# Minibinder design against a bacterial helix-turn-helix domain-containing protein

Target: MNMLAHRHLPPTPQDAAIARVSGQALSRFAQARAPLKLRVTDSEQMEPIELPAGAVSLLMEILEAMAAGRGVTIIPENAELSTVQAAEVLNVSRPFLIKLLEDGAIPHRKVGKHRRVRMEDVMSYKAAIDTEREAALDQLAADAQEQDMGYRSK

Starting binder: MEEEERRRRERERMRRFLRRHLNELIILKRHPNKEEFEELLREVKRMMKRNGNGPGFRIFYKKLLKTYKEMFQ

Backbone model:
């Protein structure tokens, strides 16, 4: 089994198109935040399959990423991440992450020469910065439009 | 039509660059590190030279310089 091929395979354009349609069709059920009952049309299974609300939410995240042409890696909350994986989750460079860990911003431990970071600690830190980033992007877009002006009615 | 798609691709490229470097800026404001902030400044300035002087890059760079001065005077 090749773990690298599993982690970094982007969807084909066909898979991205399927994911886009499927995501659109399922989006309202994910918004309900309730279990979802499904029936598989290619089997003689008579009773519906039930997905917990959390699994529906994860499925939607997967479909959205695939629709955008991105590969997906799923890592459980109880896992420990390498520095490479943690940097990918936070969307920063690996050297930047290592310095962040050494400054004590996120708990970590060493196993031999390697640093390990708990997934739950990385996600907690990520949640803290996500809202600030989106607000900053919105402000930068507004400021850029203002500086790229012609005349405006108001 | 070709110009419209080119502009769209340029905006997407700019947003992707900004998302990464905004994460680094936000983290640097929480955990100041002068050397890493200076590296961020160099990287954004290099990108401005490569991609022209678009308003988004200019505003972001000015914001970085202002923040740097406030943090490390």
């Amino acid at each position: 089994m090749n773990m690298l091929a599993h982690r970094h395979l982007p969807p084909t354009p066909q898979d991205a198109a399927i994911a886009r349609v499927s995501g659109q069709a399922l989006s309202r059920f994910a918004q309900a935040r309730a279990p979802l009952k499904l029936r598989v049309t290619d089997s003689e299974q008579m009773e519906p399959i039930e997905l917990p609300a959390g699994a529906v939410s994860l499925l939607m995240e997967i479909l959205e990423a695939m629709a955008a042409g991105r590969g997906v890696t799923i890592i459980p909350e109880n896992a420990e991440l390498s520095t490479v994986q943690a940097a990918e989750v936070l969307n920063v460079s690996r050297p930047f992450l290592i310095k962040l860990l050494e400054d004590g911003a996120i708990p970590h431990r060493k196993v031999g020469k390697h640093r390990r970071v708990r997934m739950e600690d990385v996600m907690s830190y990520k949640a803290a910065i996500d809202t600030e980033r989106e607000a900053a992007l919105d402000q930068l877009a507004a400021d850029a439009q203002e500086q790229d002006m012609g005349y405006r009615s108001k | 039509m070709e110009e419209e798609e080119r502009r769209r691709r340029e905006r997407e490229r700019m947003r992707r660059f900004l998302r990464r470097h905004l994460n680094e800026l936000i983290i640097l404001k929480r955990h100041p590190n002068k050397e890493e902030f200076e590296e961020l400044l160099r990287e954004v300035k290099r990108m401005m030279k490569r991609n022209g002087n678009g308003p988004g890059f200019r505003i972001f760079y000015k914001k970085l310089l202002k923040t740097y001065k406030e943090m490390f005077q």

All structures and outcomes here come from computational prediction, and none has been tested experimentally.

## 1. E24→M

E24→M, in the binder's first helix, makes no appreciable difference to the prediction. It trades a charged carboxylate for a flexible, nonpolar side chain, but neither version of the binder is placed on the target with confidence. The starting design remains the baseline, the best design so far.

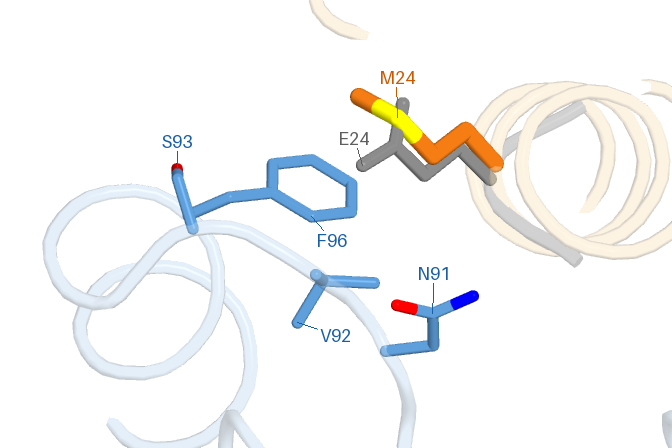
E24→M near target N91, V92, S93 and F96, with the old side chain in gray, the new one in orange and target residues in blue. Throughout, dashed lines are the polar contacts of just the one model drawn; some don't hold up in repeat predictions, and the text doesn't count them.

## 2. I26→W/R30→K/I59→Y

With I26→W/R30→K in helix 1 and I59→Y in helix 3, the mutant comes out behind in the prediction. Two isoleucines become bulky aromatics, while position 30 stays positive. The binding mode is still uncertain, so no contact accounts for the decline. The baseline stands.

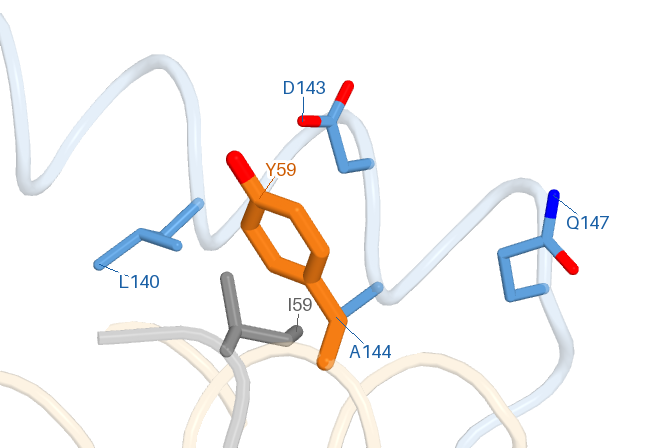
I59→Y beside target L140, D143, A144 and Q147.

## 3. H31→Y

The loop replacement H31→Y is predicted to destabilize the complex and is dropped. Tyrosine is larger than histidine and carries its polar group farther from the backbone. Without a reliable placement for either binder, it is unclear whether that matters.

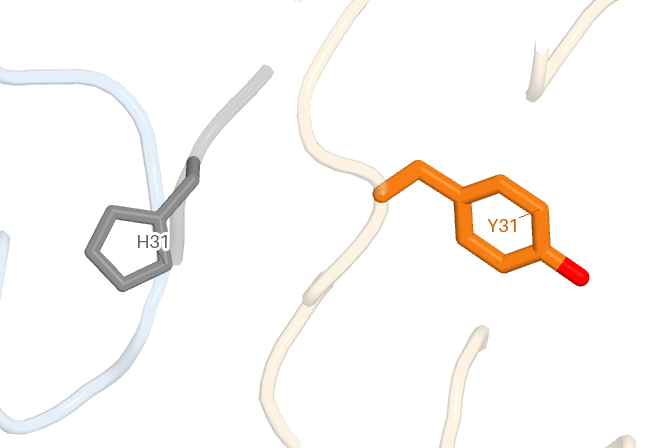
H31→Y, with the old binder laid onto the new pose and no target residue close enough to draw.

## 4. R19→N/E36→R/I59→M/F60→Y

R19→N/E36→R/I59→M/F60→Y leaves the predicted result about where it was. Helix 1 loses a positive charge, helix 2 has a charge reversed, and helix 3 gains a more flexible side chain and a hydroxyl. The binder still finds no well-defined position, and the baseline is unchanged.

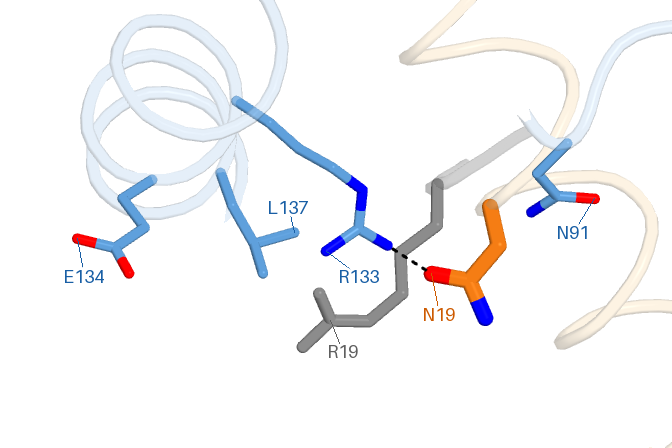
R19→N near target N91, R133, E134 and L137.

## 5. R19→Q/I27→L/P55→R/F60→V

Combining R19→Q/I27→L in helix 1 with P55→R/F60→V in helix 3 is predicted to destabilize the complex. The replacements move a positive charge between helices, reshape an aliphatic side chain, and remove a rigid proline and an aromatic ring. No trustworthy interface emerges to show which is responsible, and none is kept.

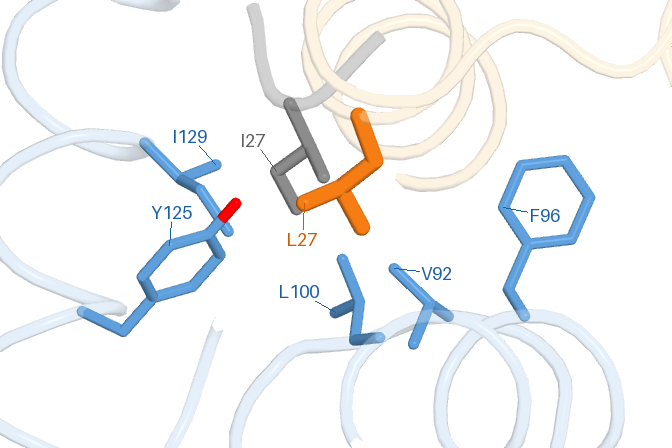
I27→L among target V92, F96, L100, Y125 and I129.

## 6. N23→W/E24→L/H31→F/I59→G

The mutant N23→W/E24→L/H31→F/I59→G falls behind the baseline in the prediction and is discarded. Helix 1 and the following loop become more hydrophobic, and helix 3 takes a glycine, which generally weakens helices. Docking stays unresolved, so the added nonpolar surface has no identifiable partner.

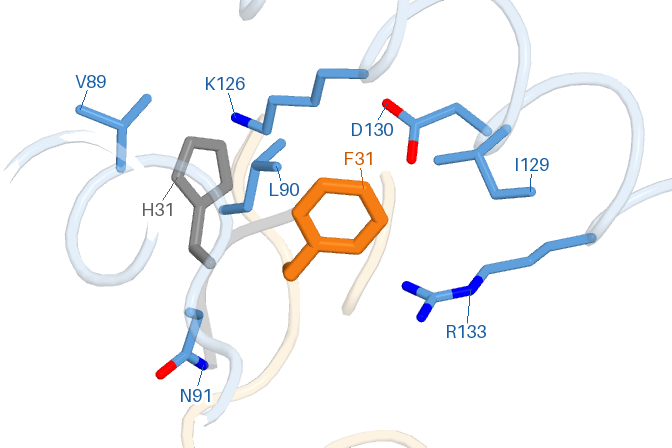
H31→F, with the old binder laid onto the new pose, near target residues including L90, N91, I129 and R133.

## 7. R19→Q/N23→R/I26→S/R30→L

R19→Q/N23→R/I26→S/R30→L, all in helix 1, comes out behind in the prediction. The replacements rearrange charged, polar and nonpolar groups along one face of the helix. The fit to the target remains too uncertain to suggest a cause, and the starting design stays the baseline.

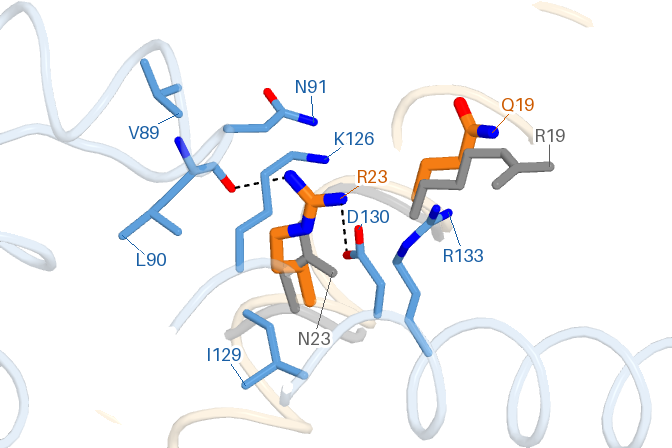
N23→R and R19→Q near target residues including N91, I129, D130 and R133.

## 8. L28→I/K29→E/H31→V/R58→E

For L28→I/K29→E/H31→V/R58→E, the prediction is a less stable complex. Positive residues in helices 1 and 3 turn negative, and β-branched side chains enter the end of helix 1 and the loop after it. Again there are no dependable contacts to interpret, and the mutant is set aside.

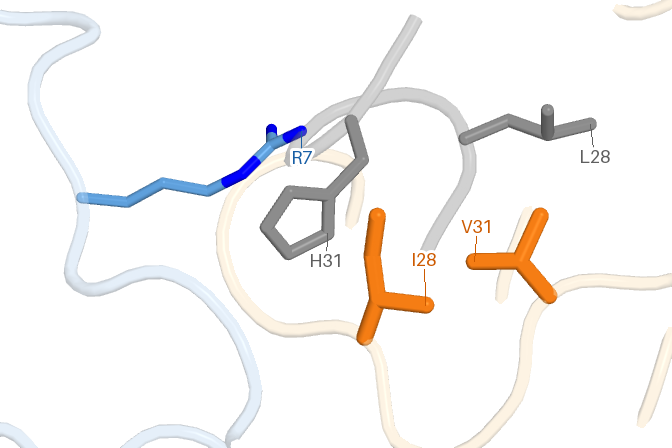
H31→V and L28→I, with the old binder laid onto the new pose, shown with target R7.

## 9. N23→S/N33→D/G56→I

N23→S/N33→D/G56→I is predicted to stabilize the complex, and the binder now settles into a defined position. In helix 1, its S23 hydrogen-bonds to target R133. In the loop, its D33 just grazes target K99, and in helix 3 its I56 lies against target L140 and A144.

Isoleucine offers that nonpolar patch a surface that glycine lacks, and serine gives the arginine a compact polar partner. Either could help anchor the binder, but their effects cannot be separated here. All three replacements enter the baseline.

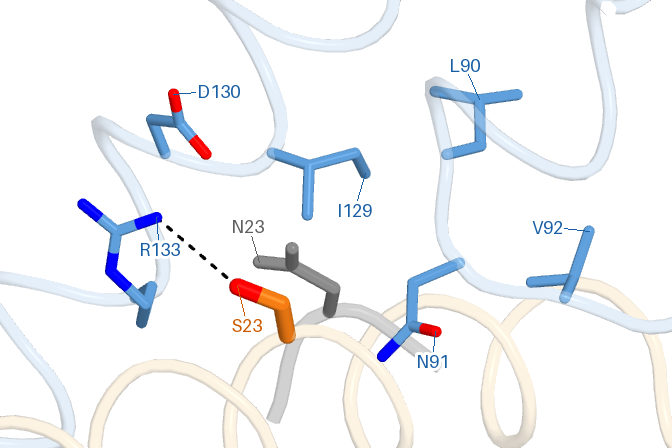
N23→S near target residues including N91, I129, D130 and R133.

## 10. E24→M

On this baseline, E24→M in helix 1 comes out far ahead in the prediction and is kept. The glutamate makes no consistent contact with the target, whereas the methionine rests against target V92 and F96. Binder L22 also gains contact with target R133.

A flexible nonpolar side chain probably suits this hydrophobic patch better than a carboxylate. The same replacement is neutral in mutant 1, which suggests that it pays off only once other residues hold the helix in place.

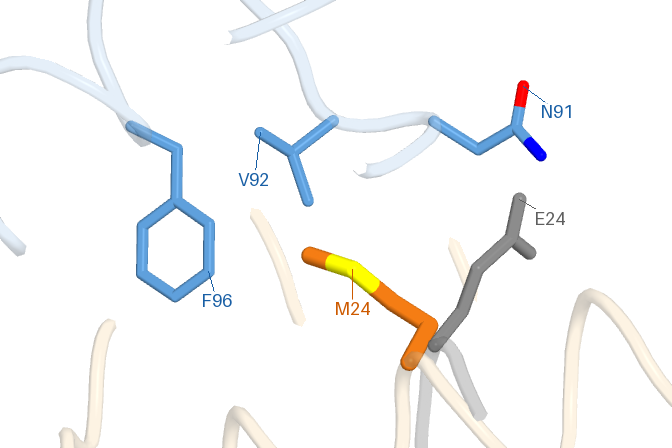
E24→M beside target N91, V92 and F96.

## 11. S23→D/D33→L/E36→G

S23→D/D33→L/E36→G is predicted to destabilize the complex severely, so the baseline stays. In helix 1, binder D23 touches target I129 and R133 and replaces the serine's hydrogen bond with a salt bridge to R133, but it also brings a negative charge close to target D130. In the loop, binder L33 meets target F96 and K99, as the aspartate does.

In helix 2, glycine gives up the hydrogen bond from binder E36 to target S93, along with its contact with F96. Binder I56 also loses touch with target A141. Charge repulsion and the missing glutamate are both plausible causes, and the new salt bridge is not enough to rescue the mutant.

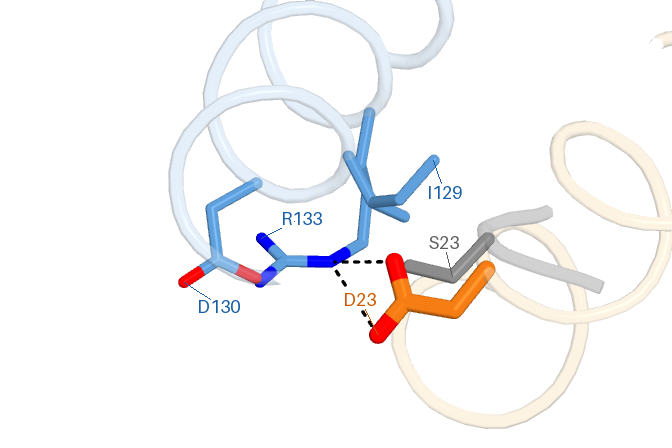
S23→D beside target I129, D130 and R133.

## 12. R15→L/I59→V

The pair R15→L/I59→V comes out ahead in the prediction and becomes the baseline. Binder position 15, in helix 1, only brushes target L137 with either side chain. In helix 3, the smaller V59 keeps the isoleucine's contacts with target L140, D143, A144 and Q147.

Elsewhere, packing is lost between binder L22 and target R133, binder M24 and target V92, and binder D33 and target K99. The contacts therefore do not explain the gain, and neither replacement can be singled out.

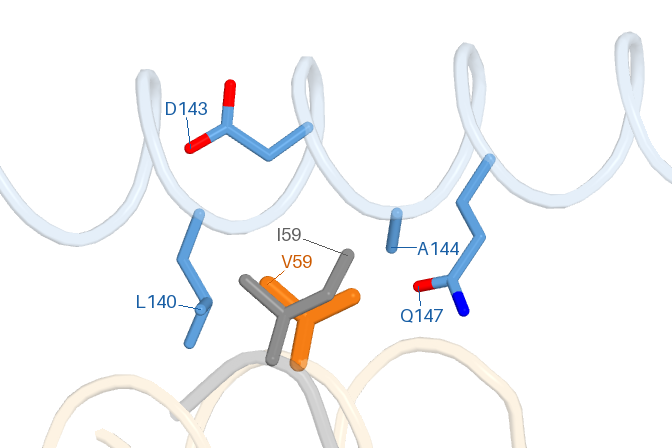
I59→V against target L140, D143, A144 and Q147.

## 13. L18→F

L18→F, in helix 1, is predicted to leave the stability of the complex essentially unchanged. The leucine contacts target L137, while the larger ring reaches target L140 instead. Binder K63 loses both its contact with L140 and its salt bridge to target D143. The new packing may simply offset those losses, and the baseline keeps leucine.

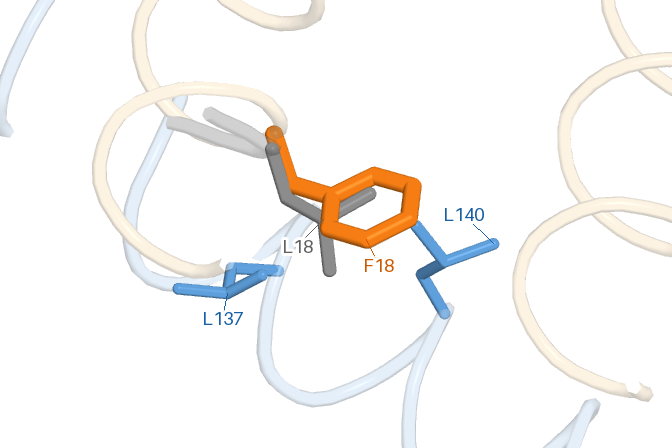
L18→F beside target L137 and L140.

## 14. R9→Q

With R9→Q, early in helix 1, the mutant is about level with the baseline in the prediction. Neither side chain makes a lasting contact with the target, which may be why removing the charge matters little. Binder L22 regains contact with target R133, but with no net benefit, and the replacement is not kept.

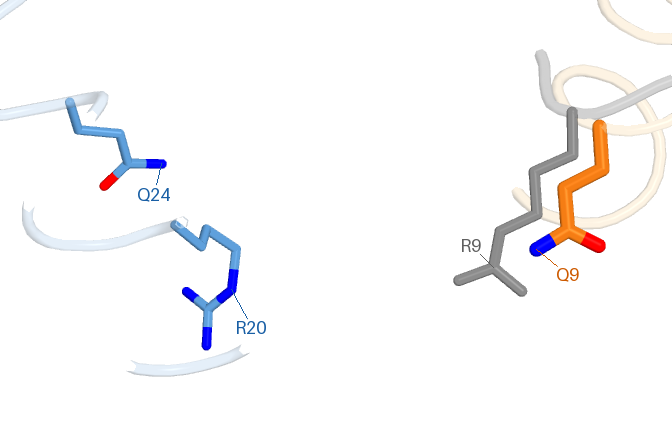
R9→Q shown with target R20 and Q24.

## 15. L22→D/D33→T

L22→D/D33→T comes out far behind in the prediction and is rejected. In the baseline, binder L22 in helix 1 sits against target A136 and L137, while binder D33 in the loop touches target F96 and forms a salt bridge with K99. The mutant no longer has a reliable placement at all.

Aspartate is a poor chemical match for the nonpolar surface under L22, and threonine cannot form the salt bridge. Either change, or both, could be responsible.

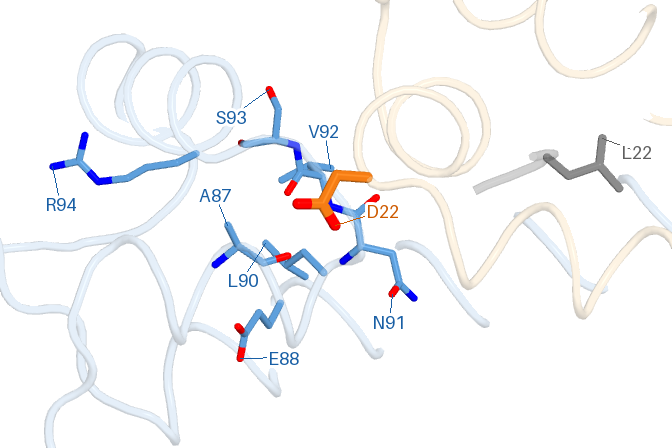
L22→D, with the mutant laid onto the earlier design's pose, near target residues including L90, N91, V92 and R94.

## 16. L25→A/I27→M/R30→K/N51→H

The combination L25→A/I27→M/R30→K/N51→H is predicted to stabilize the complex and is carried forward. Binder positions 25, in helix 1, and 51, in helix 2, stay out of regular contact with the target. In helix 1, binder M27 keeps the isoleucine's contacts with target F96, Y125 and I129, and reaches V92 in place of L100. Nearby, binder K30 preserves the arginine's salt bridge to target E132 but no longer touches I129.

Binder L22 gains packing against target R133, and binder D33 trades its salt bridge with target K99 for packing. Binder I26 and H31 lose contact with target I129 and A105, respectively. The unbranched methionine may adapt better to its hydrophobic pocket, though this mutant does not isolate it.

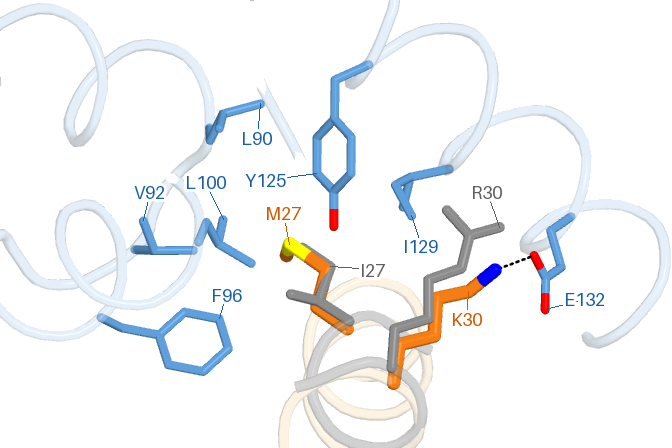
I27→M and R30→K among target residues including V92, F96, Y125, I129 and E132.

## 17. L28→R

L28→R, near the end of helix 1, is predicted to destabilize the complex greatly. The arginine still touches target F96, as the leucine does, but binder M24 and D33 both lose their contacts with that ring. A long, charged side chain seems to disrupt the cluster around F96, so the damage probably extends beyond the replaced position. Leucine stays in the baseline.

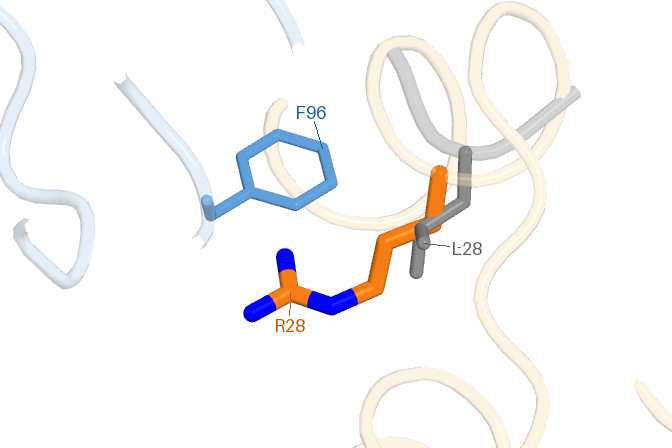
L28→R beside target F96.

## 18. R20→K/S23→A/P32→A/K62→I

The prediction puts R20→K/S23→A/P32→A/K62→I far behind the baseline. Binder position 20 in helix 1 skims target N91 before and after, and position 62 in helix 3 has no persistent target contact. Binder A23 lacks the hydroxyl that hydrogen-bonds to target R133, and makes only slight contact with I129 and R133.

In the loop, binder A32 loses the proline's backbone hydrogen bond to target K99, and the backbone of binder H31 takes over that role. Binder M24 parts from target F96, and binder D33 from K99. The missing hydroxyl and a more flexible loop are the likeliest causes, and the mutant is dropped.

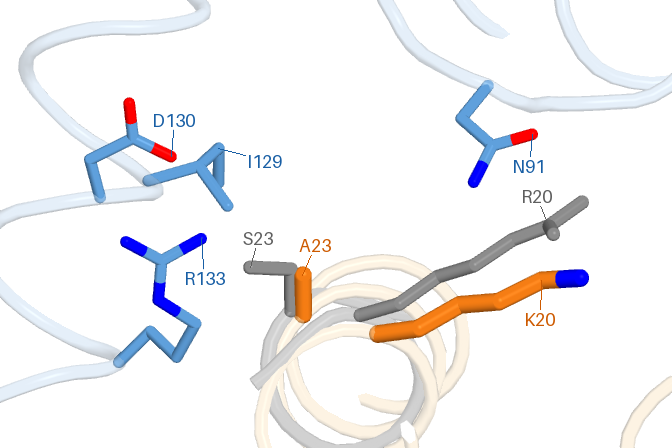
S23→A and R20→K near target N91, I129, D130 and R133.

## 19. S23→E/L28→E/P32→L

With S23→E/L28→E in helix 1 and P32→L in the loop, the predicted result is a large loss of stability. In the baseline, binder S23 hydrogen-bonds to target R133, binder L28 rests on target F96, and the backbone of binder P32 hydrogen-bonds to target K99. The mutant has no well-defined position on the target.

Glutamate at 23 could repel target D130, and at 28 it would put a charge against an aromatic ring, while leucine frees the loop from proline's constraint. Their shares of the loss are unknown, and the baseline stands.

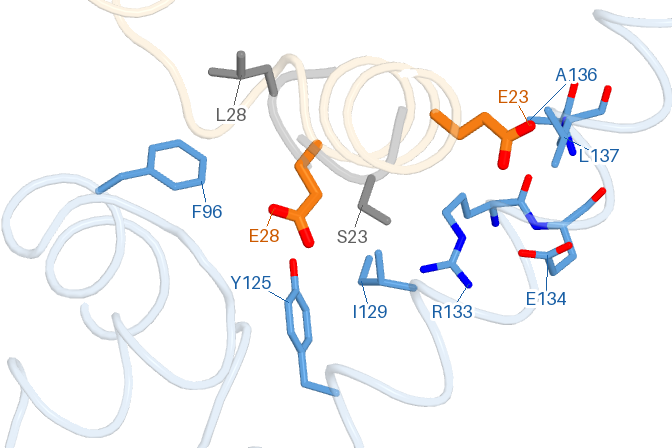
L28→E and S23→E, with the mutant laid onto the earlier design's pose, near target residues including F96, I129 and R133.

## The best design

The best design overall is mutant 16, which carries R15→L/N23→S/E24→M/L25→A/I27→M/R30→K/N33→D/N51→H/G56→I/I59→V. It comes out far ahead of the starting design, and its interface is predicted with confidence.

Final binder: MEEEERRRRERERMLRFLRRHLSMAIMLKKHPDKEEFEELLREVKRMMKRHGNGPIFRVFYKKLLKTYKEMFQ

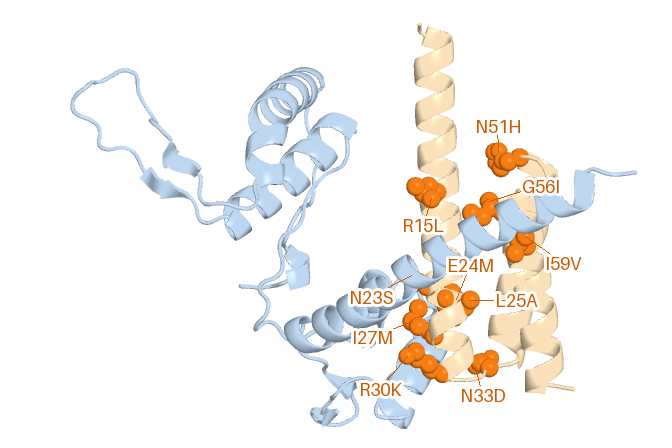
The whole final complex, with the target in pale blue, the binder in pale orange and side chains that differ from the start as orange spheres.

## What this target wants from a binder

The predictions favor nonpolar side chains around target F96, supplied by binder M24, M27 and L28. The evidence is clearest at 24 and 28, where single replacements have large effects. Binder H31, D33 and E36 complete this cluster, with hydrogen bonds from H31 to target D103, from E36 to target S93, and from the P32 backbone to target K99.

They also favor hydrophobic cover along the target helix bearing A136, L137, L140 and A144, provided by binder L18, L22, I56, V59 and F60. Aliphatic residues serve well here, and a larger ring at 18 brings no predicted gain.

Between these patches, the favored residue at binder position 23 is a small, neutral hydrogen-bonding partner for target R133. Every alternative to serine appears in a mutant that falls behind, though always alongside other replacements. Positive residues at binder positions 19, 30 and 63 form modelled salt bridges with target E134, E132 and D143, respectively.

The predictions argue against charge at binder position 28 and against returning to glutamate at 24. More tentatively, since these changes occur only in combinations, they disfavor acidic residues at 22 or 23, replacing P32, and stripping the side chain from E36.